Interviewer: The target is a DUF4176 domain-containing protein from Olsenella, possibly just one domain of it: MGIGTTYLPIGSVVELKGGERPLMVAAVMARDGNSGRLWDYMGYPYPEGRRDVASDYFFDGDMIESLLHLGYFNDETMAFQSFLAEQEGEYRRQRKESRGEDRS

The starting binder is a nanobody: QVQLVESGGGLVQPGGRLRLSCAASGFIKGILLMQWYRQSPGTERELVAAIAWKTSDTDYGDSVKGRFTISRDNAKTTVYLEMNSLKPEDTATYYCSALKTNPDYWGRGTQVTVSS

Co-folded model of the target and the binder:
Amino acid sequence: MGIGTTYLPIGSVVELKGGERPLMVAAVMARDGNSGRLWDYMGYPYPEGRRDVASDYFFDGDMIESLLHLGYFNDETMAFQSFLAEQEGEYRRQRKESRGEDRS
Amino acid sequence: QVQLVESGGGLVQPGGRLRLSCAASGFIKGILLMQWYRQSPGTERELVAAIAWKTSDTDYGDSVKGRFTISRDNAKTTVYLEMNSLKPEDTATYYCSALKTNPDYWGRGTQVTVSS
């Protein structure tokens, strides 16, 4: 059985390695419009949320130190996780390309 | 790496109860979340319950809220699923999963059959 990568649900609150404040997960497989780079997540500072465009923090799963709050889960969340699992391969290829890591 | 071993499945009558265990071993530092999934033949895998490793925050699928409880042993790396008021539709293979970073880790599953 294929085992894919699971993404944290929207609304999860995390601490990043070396980060000063918690972030609330607001998007997965997110593109930073300024750099064109793709990231596993985008989040907003907790507790104030998105107050302006400078509040958009992009990060990958391996940058997470700890999970402080698990986001809301229901059957729709599970359907979305299945969709993300189907997209994982293509997302990983595009993410690598977006960062210039596909150079050989 | 992380190894996950499920146990506690079996055959029970409707209205019965079971307690599943998931023993985690290996390099468990950095686990963010432990989860229980289930799958019946011909269906997609369904998330049943999740527990945040650090805070013990929990969440449940709609179909099991109020009947199932996920918990963990504070001194050990074992996660439990207490299943009460079991129904025939709860019949499935139950899988334990650990979200750490890439990739996720999965157990081999334990069968739960609810039949009158």
């Amino acid at each position: 059985m294929g085992i894919g990568t699971t993404y944290l649900p929207i609304g999860s609150v995390v601490e990043l390695k070396g980060g000063e404040r918690p972030l609330m997960v607001a998007a997965v497989m997110a593109r930073d419009g300024n750099s064109g780079r793709l990231w596993d997540y985008m989040g907003y500072p907790y507790p104030e949320g998105r107050r302006d465009v400078a509040s958009d923090y992009f990060f990958d799963g391996d940058m997470i130190e700890s999970l402080l709050h698990l986001g809301y889960f229901n059957d729709e969340t599970m359907a979305f996780q299945s969709f993300l699992a189907e997209q994982e391969g293509e997302y990983r290829r595009q993410r690598k390309e977006s960062r210039g890591e596909d150079r050989s | 790496q992380v190894q996950l071993v499920e146990s506690g499945g079996g055959l029970v009558q409707p209205g019965g109860r079971l307690r599943l265990s998931c023993a985690a071993s290996g390099f468990i530092k950095g686990i963010l979340l432990m989860q229980w999934y289930r799958q019946s033949p011909g269906t997609e895998r369904e998330l049943v319950a999740a527990i945040a490793w650090k805070t013990s925050d929990t969440d449940y699928g709609d179909s099991v809220k109020g009947r199932f409880t996920i918990s963990r042993d504070n001194a050990k790396t074992t996660v439990y699923l207490e299943m009460n008021s079991l129904k025939p539709e709860d019949t499935a293979t139950y899988y334990c999963s650990a979200l750490k970073t890439n990739p996720d880790y999965w157990g081999r599953g334990t069968q739960v059959t609810v039949s009158s």

How does it sit?

Designer: All structures and binding effects here are predicted rather than measured, and numbering runs sequentially along each chain. The binder's Leu32 in CDR1 rests against target Ile64 and Ser66, and its Leu33 against Leu67 and Leu70. CDR2 follows the target from Leu67 to Phe73, while CDR3 meets target Thr6, Leu8 and Asp62. This design is our first template, the best so far, against which candidates are compared.

Interviewer: Does the CDR3 replacement Asp104Gln undermine what the template does well?

Designer: No, it is predicted to keep pace. Both residues hydrogen-bond to target Thr6 and its backbone, so the charge seems dispensable. Packing there is lost, as is binder Trp106's contact with target Ile3.

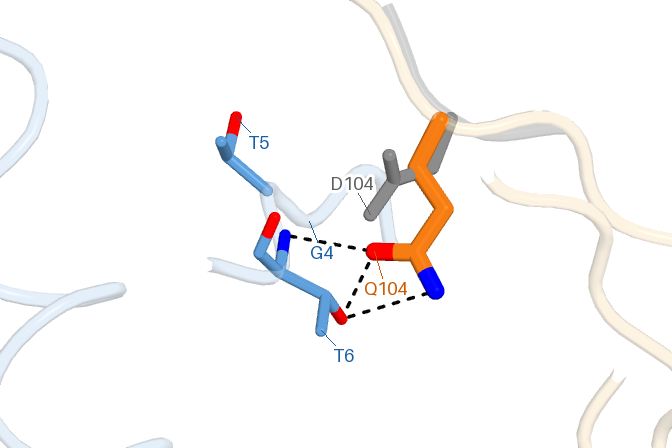
Asp104Gln near target Gly4, Thr5 and Thr6, with the old side chain gray, the new one orange and target residues blue. The close-ups each come from a single predicted structure, whose polar contacts are dashed; the text goes by what most predictions agree on, which may be fewer bonds.

Interviewer: Does binding get worse or better with Asp104Thr?

Designer: Neither, the predictions suggest. Threonine keeps only the bond to target Thr6's backbone, so aspartate's other contacts apparently add little.

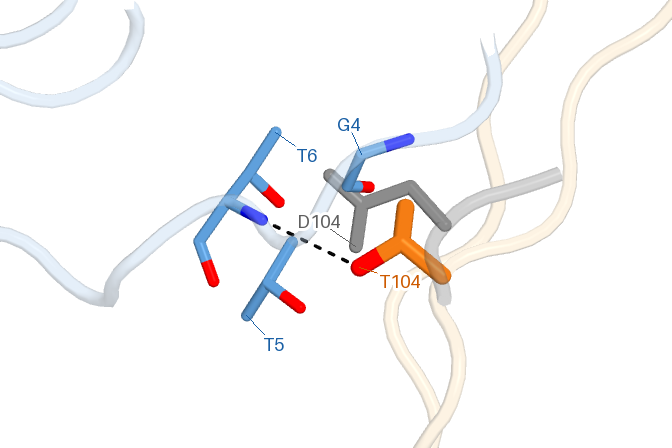
Asp104Thr beside target Gly4, Thr5 and Thr6.

Interviewer: Does Leu32Val reduce the binder's hold?

Designer: Yes, the predicted hold is reduced. Leucine lies against target Ile64 and Ser66, whereas this candidate cannot be placed reliably. Valine, though also hydrophobic, may be too short.

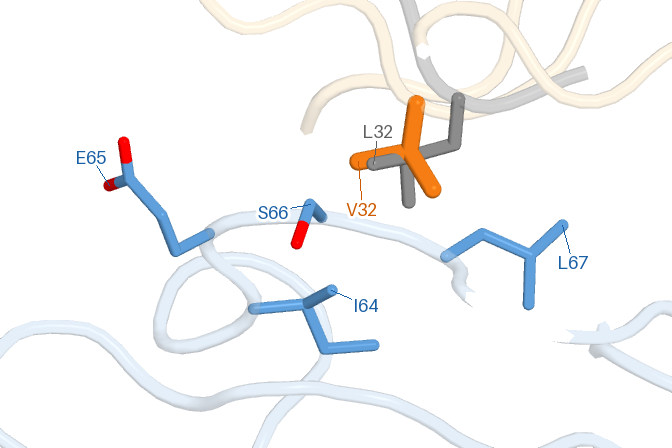
Leu32Val with target Ile64 through Leu67.

Interviewer: How does Leu32Arg compare with the template in affinity?

Designer: It is predicted to fall far short, again with an uncertain placement. A long, charged side chain probably suits the surface at target Ile64 poorly. Leu32 stays.

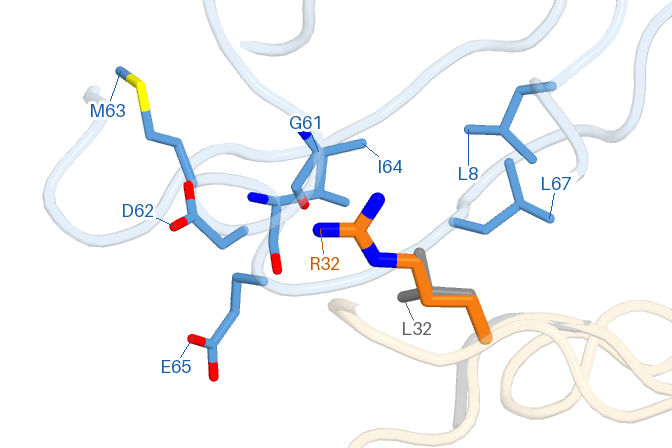
Leu32Arg laid onto the template's pose, near target Leu8, Asp62, Ile64 and Leu67.

Interviewer: Following Asp104Ser, how does the binder compare?

Designer: It is expected to bind comparably. Serine keeps both hydrogen bonds to target Thr6 and adds a backbone bond to Gly4, while binder Arg45 gains a bond with target Ser82. The extra bonds bring no clear benefit.

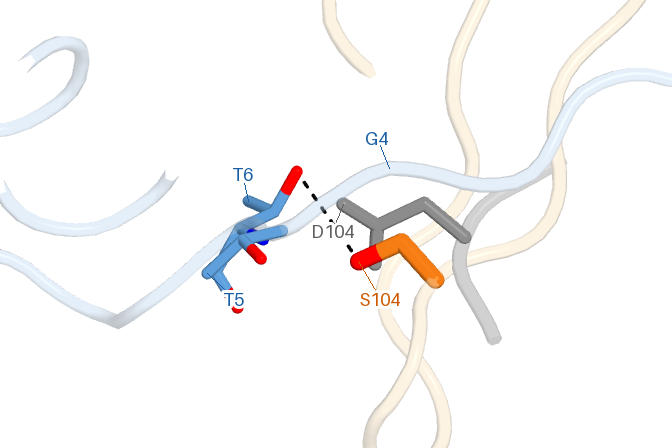
Asp104Ser beside target Gly4, Thr5 and Thr6.

Interviewer: Does Thr55Arg, in CDR2, undermine the template?

Designer: Yes, it is predicted to. Threonine sits against target Leu68, but with arginine no dependable binding arrangement emerges. Bulk and charge may be hard to accommodate beside that leucine.

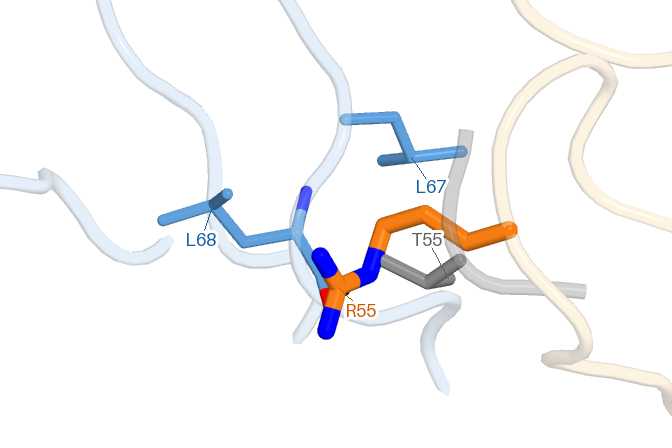
Thr55Arg near target Leu67 and Leu68.

Interviewer: Is binding worse or better with Thr101Asn?

Designer: Most likely neither, by prediction. Either small polar residue in this CDR3 position leans on target Asp62. Binder Trp106 meanwhile trades target Ile3 for Met1.

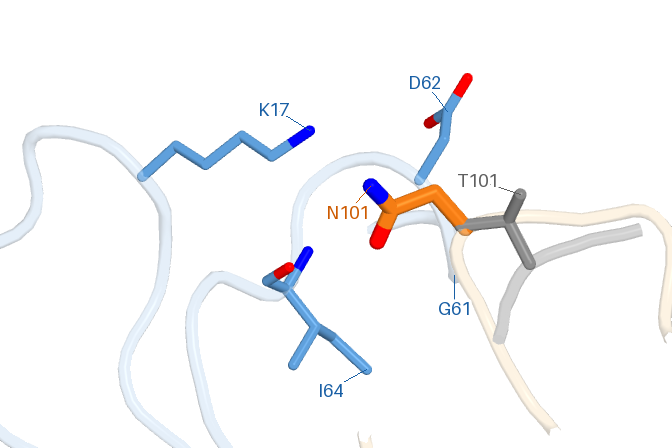
Thr101Asn with target Lys17, Gly61, Asp62 and Ile64.

Interviewer: Does Ala50Val loosen the hold?

Designer: No, the modelled hold is unaffected. Alanine in CDR2 only grazes target Leu70, and valine fits against Leu70 and Phe73. However, binder Leu33 loses Leu70 and binder Asp62 loses target Asn74, which may cancel the gain.

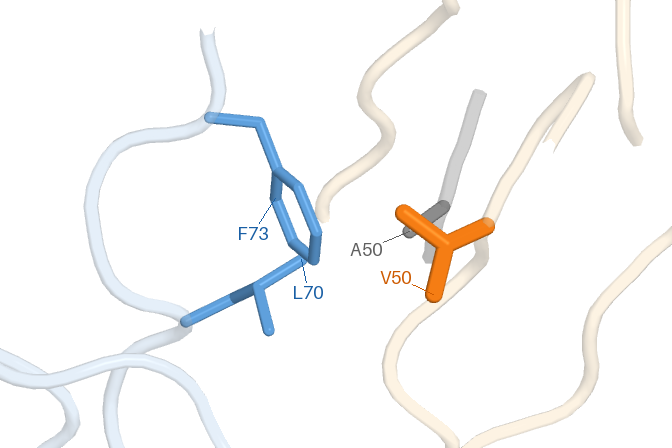
Ala50Val near target Leu70 and Phe73.

Interviewer: Where does Thr55Ser stand in affinity?

Designer: It closely matches the template in the predictions. Packing against target Leu68 gives way to a hydrogen bond with its backbone, and binder Asp57 gains one to target Leu70's backbone. Either small hydroxyl residue seems acceptable. The template is still the starting design.

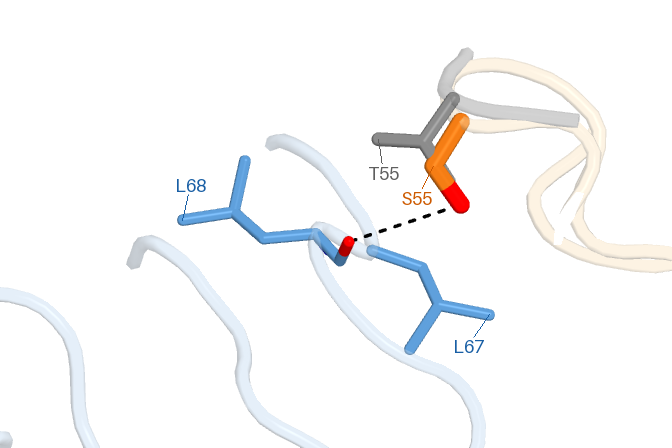
Thr55Ser near target Leu67 and Leu68.

Interviewer: After Asp57Gln, how does the binder compare?

Designer: It is predicted to bind better. Aspartate hydrogen-bonds to target His69. Glutamine keeps that bond, adds one to Leu70's backbone and nestles against Leu70, plausibly because it is longer and uncharged. This candidate becomes the template.

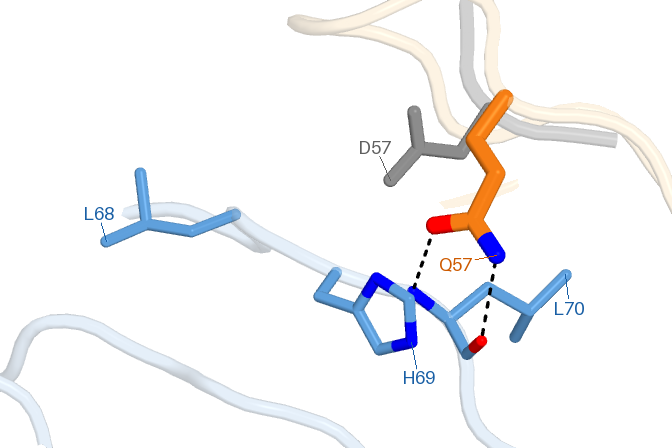
Asp57Gln with target Leu68, His69 and Leu70.

Interviewer: Does Asp104Thr undermine this template?

Designer: No, predicted binding keeps pace. Aspartate here lies along target Gly4 to Thr6, bonding to Gly4 and Thr6, while threonine merely brushes Thr5 and Thr6. Binder Leu32 gains target Leu67, perhaps compensating.

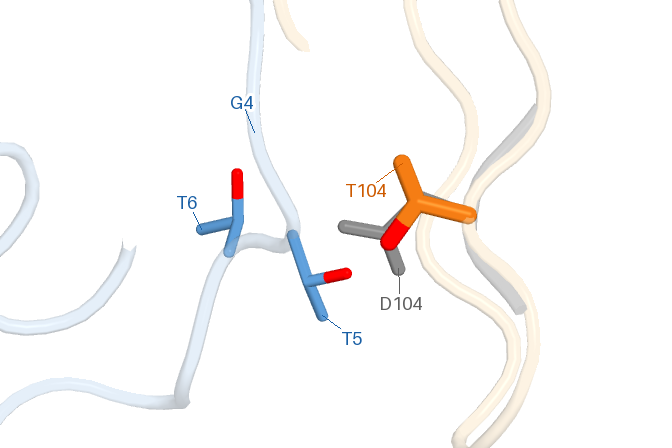
Asp104Thr beside target Gly4, Thr5 and Thr6.

Interviewer: Worse or better with Asp104Arg?

Designer: Worse, the predictions indicate. Arginine keeps bonds to target Gly4 and Thr6, and binder Leu32 gains target Leu67, but contact with Thr5 and the bond to Thr6's backbone go. Threonine loses more without penalty, so size or positive charge may be responsible.

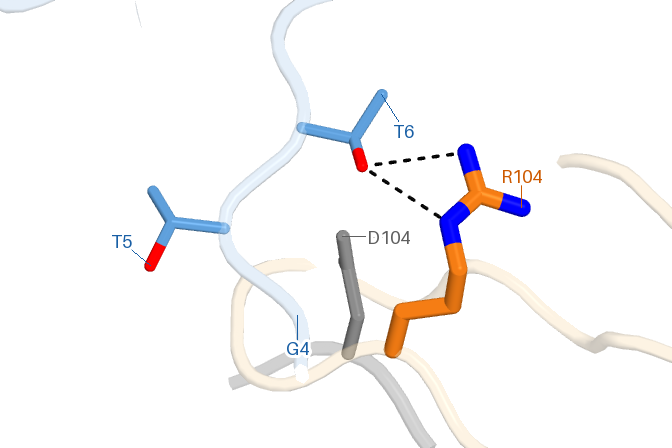
Asp104Arg beside target Gly4, Thr5 and Thr6.

Interviewer: Does Thr101Asn reduce the hold now that Gln57 is present?

Designer: No, the computed hold is about the same. Threonine touches target Gly61 and Asp62, and asparagine only Asp62, so the Gly61 contact seems minor.

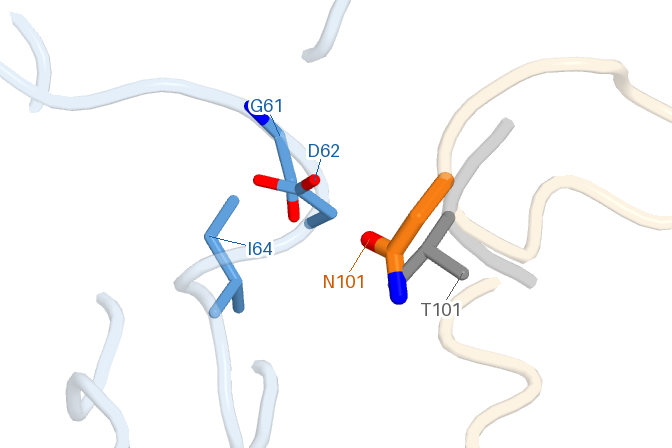
Thr101Asn with target Gly61, Asp62 and Ile64.

Interviewer: How does Pro103Ile, in CDR3, compare in affinity?

Designer: It is predicted to outperform the template, and replaces it. Proline skims target Gly4, and isoleucine only skims Ile3 and Gly4, so the effect looks indirect. Removing proline's ring may free the backbone, since binder Asn102 now pairs with target Thr6's backbone. In CDR2, Lys54 shifts from target Leu68 to Ser66, Thr55 bonds to Leu68's backbone, and Gln57 loses its bond to His69. Binder Asp62 also escapes the like charge of target Asp75.

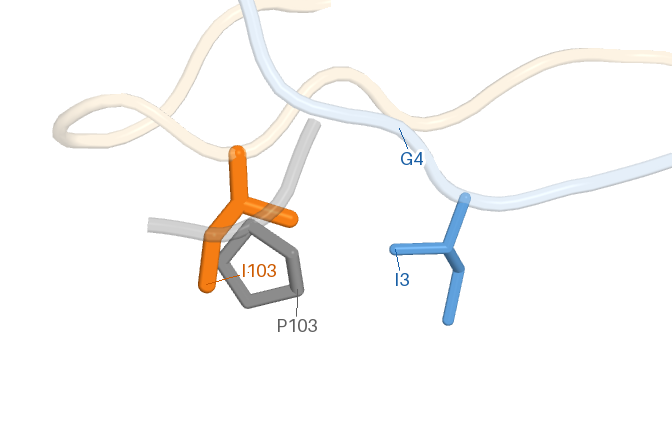
Pro103Ile near target Ile3 and Gly4.

Interviewer: And following Ile103Met?

Designer: Modelled binding is worse. Both residues make only glancing contact with target Ile3 and Gly4. Binder Lys54 regains target Leu68, while binder Gly107 loses a backbone bond to target Met1. The contacts offer no clear explanation, though isoleucine's branching might steady the loop.

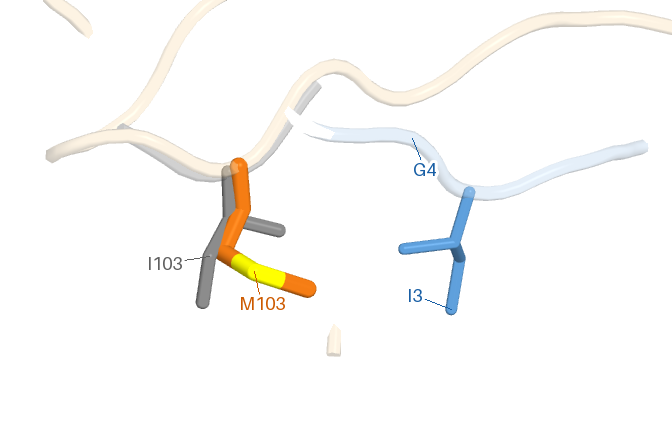
Ile103Met near target Ile3 and Gly4.

Interviewer: Does Lys54His undermine the template?

Designer: Yes, according to the predictions. Lysine forms a salt bridge with target Glu15 and touches Ser66. Histidine, shorter and mostly neutral, keeps only Ser66. Among other shifts, binder Ala52 loses target Leu67 and binder Thr55 its bond to Leu68, so the salt bridge may be only part of the cost.

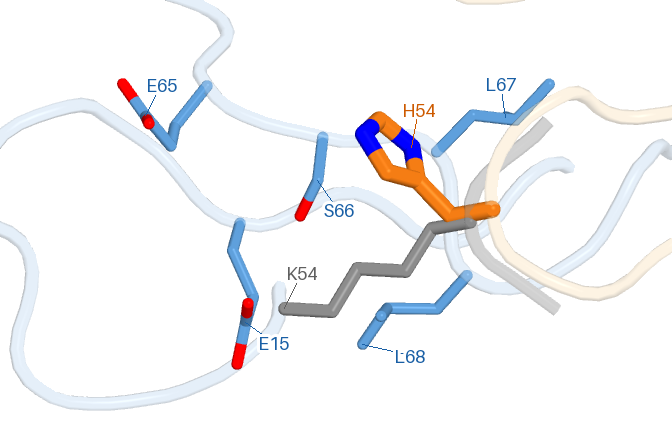
Lys54His with target Glu15 and Glu65 through Leu68.

Interviewer: Does binding get worse or better with Gln57Thr?

Designer: It is expected to worsen. Glutamine rests against target His69 and Leu70 and bonds to Leu70's backbone, whereas threonine hardly reaches Leu68 and His69. Binder Gly107 and Arg108 also let go of target Met1.

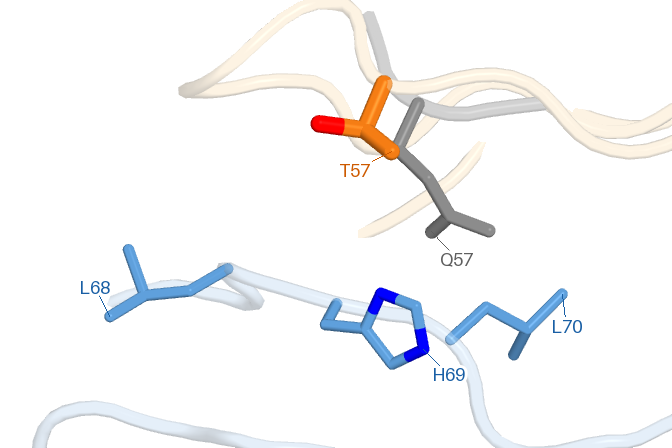
Gln57Thr with target Leu68, His69 and Leu70.

Interviewer: Does Gln57Ser reduce the hold?

Designer: Yes, the predicted hold weakens. Serine also forfeits the packing and the bond to target Leu70. Binder Asp59 gains a bond to target Phe73's backbone, but binder Asp62 again approaches target Asp75. Length seems to matter at position 57.

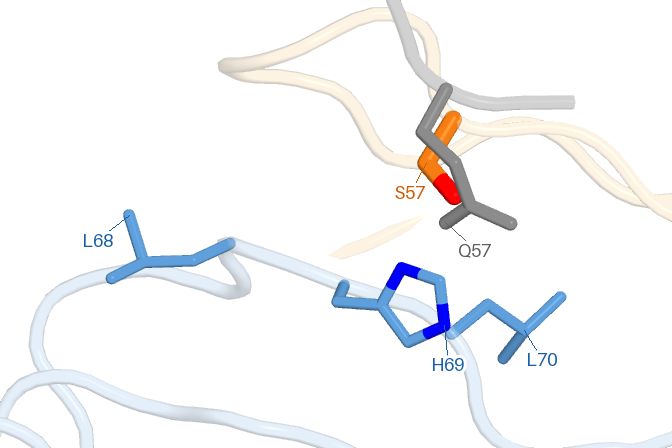
Gln57Ser with target Leu68, His69 and Leu70.

Interviewer: How does Asp104Val compare in affinity?

Designer: It outperforms the template in the predictions and is carried forward. Aspartate now touches target Gly4 and Thr6, with a backbone bond to Gly4. Valine keeps all that and adds Thr5, although binder Gly107 loses its bond to target Met1. A compact nonpolar side chain may suit this strand, though similarly shaped threonine brings no gain on earlier templates.

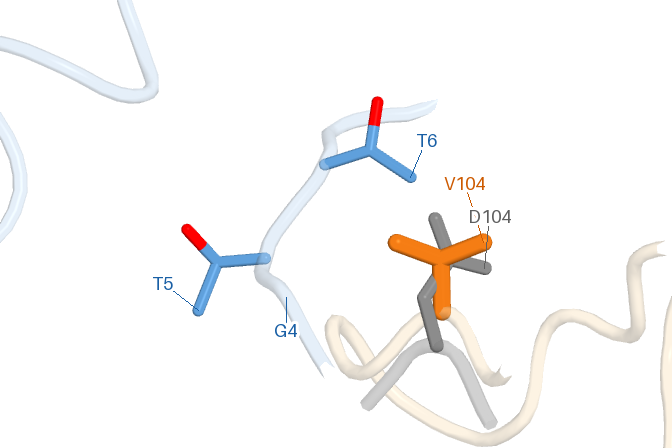
Asp104Val beside target Gly4, Thr5 and Thr6.

Interviewer: Which design is best overall?

Designer: Asp57Gln/Pro103Ile/Asp104Val, with a confidently modelled interface and far better predicted binding than the start: QVQLVESGGGLVQPGGRLRLSCAASGFIKGILLMQWYRQSPGTERELVAAIAWKTSQTDYGDSVKGRFTISRDNAKTTVYLEMNSLKPEDTATYYCSALKTNIVYWGRGTQVTVSS

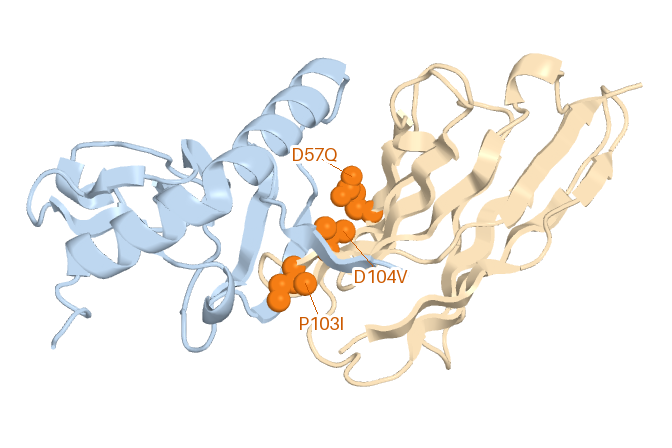
The final complex, with the target pale blue, the binder pale orange and side chains differing from the start as orange spheres.

Interviewer: What does this target want from a binder?

Designer: The predictions favor covering two stretches. Along target Ile64 to Phe73, the binder's Leu32, Leu33, Leu47 and Ala52 supply hydrophobic contact. They favor leucine at binder position 32, lysine at 54, a small hydroxyl residue at 55, and glutamine at 57 to reach target Leu70's backbone.

Along the target's N-terminal stretch, they favor backbone pairing, with binder Asn102, Val104 and Trp106 bonding to target Thr6, Gly4 and Gly2 respectively. Isoleucine is preferred at 103 and valine at 104, while 50 and 101 tolerate the conservative replacements tried.

They disfavor arginine at 32, 55 and 104, shorter side chains at 32 and 57, histidine at 54, and proline or methionine at 103. Extra contacts alone do not guarantee better predicted binding.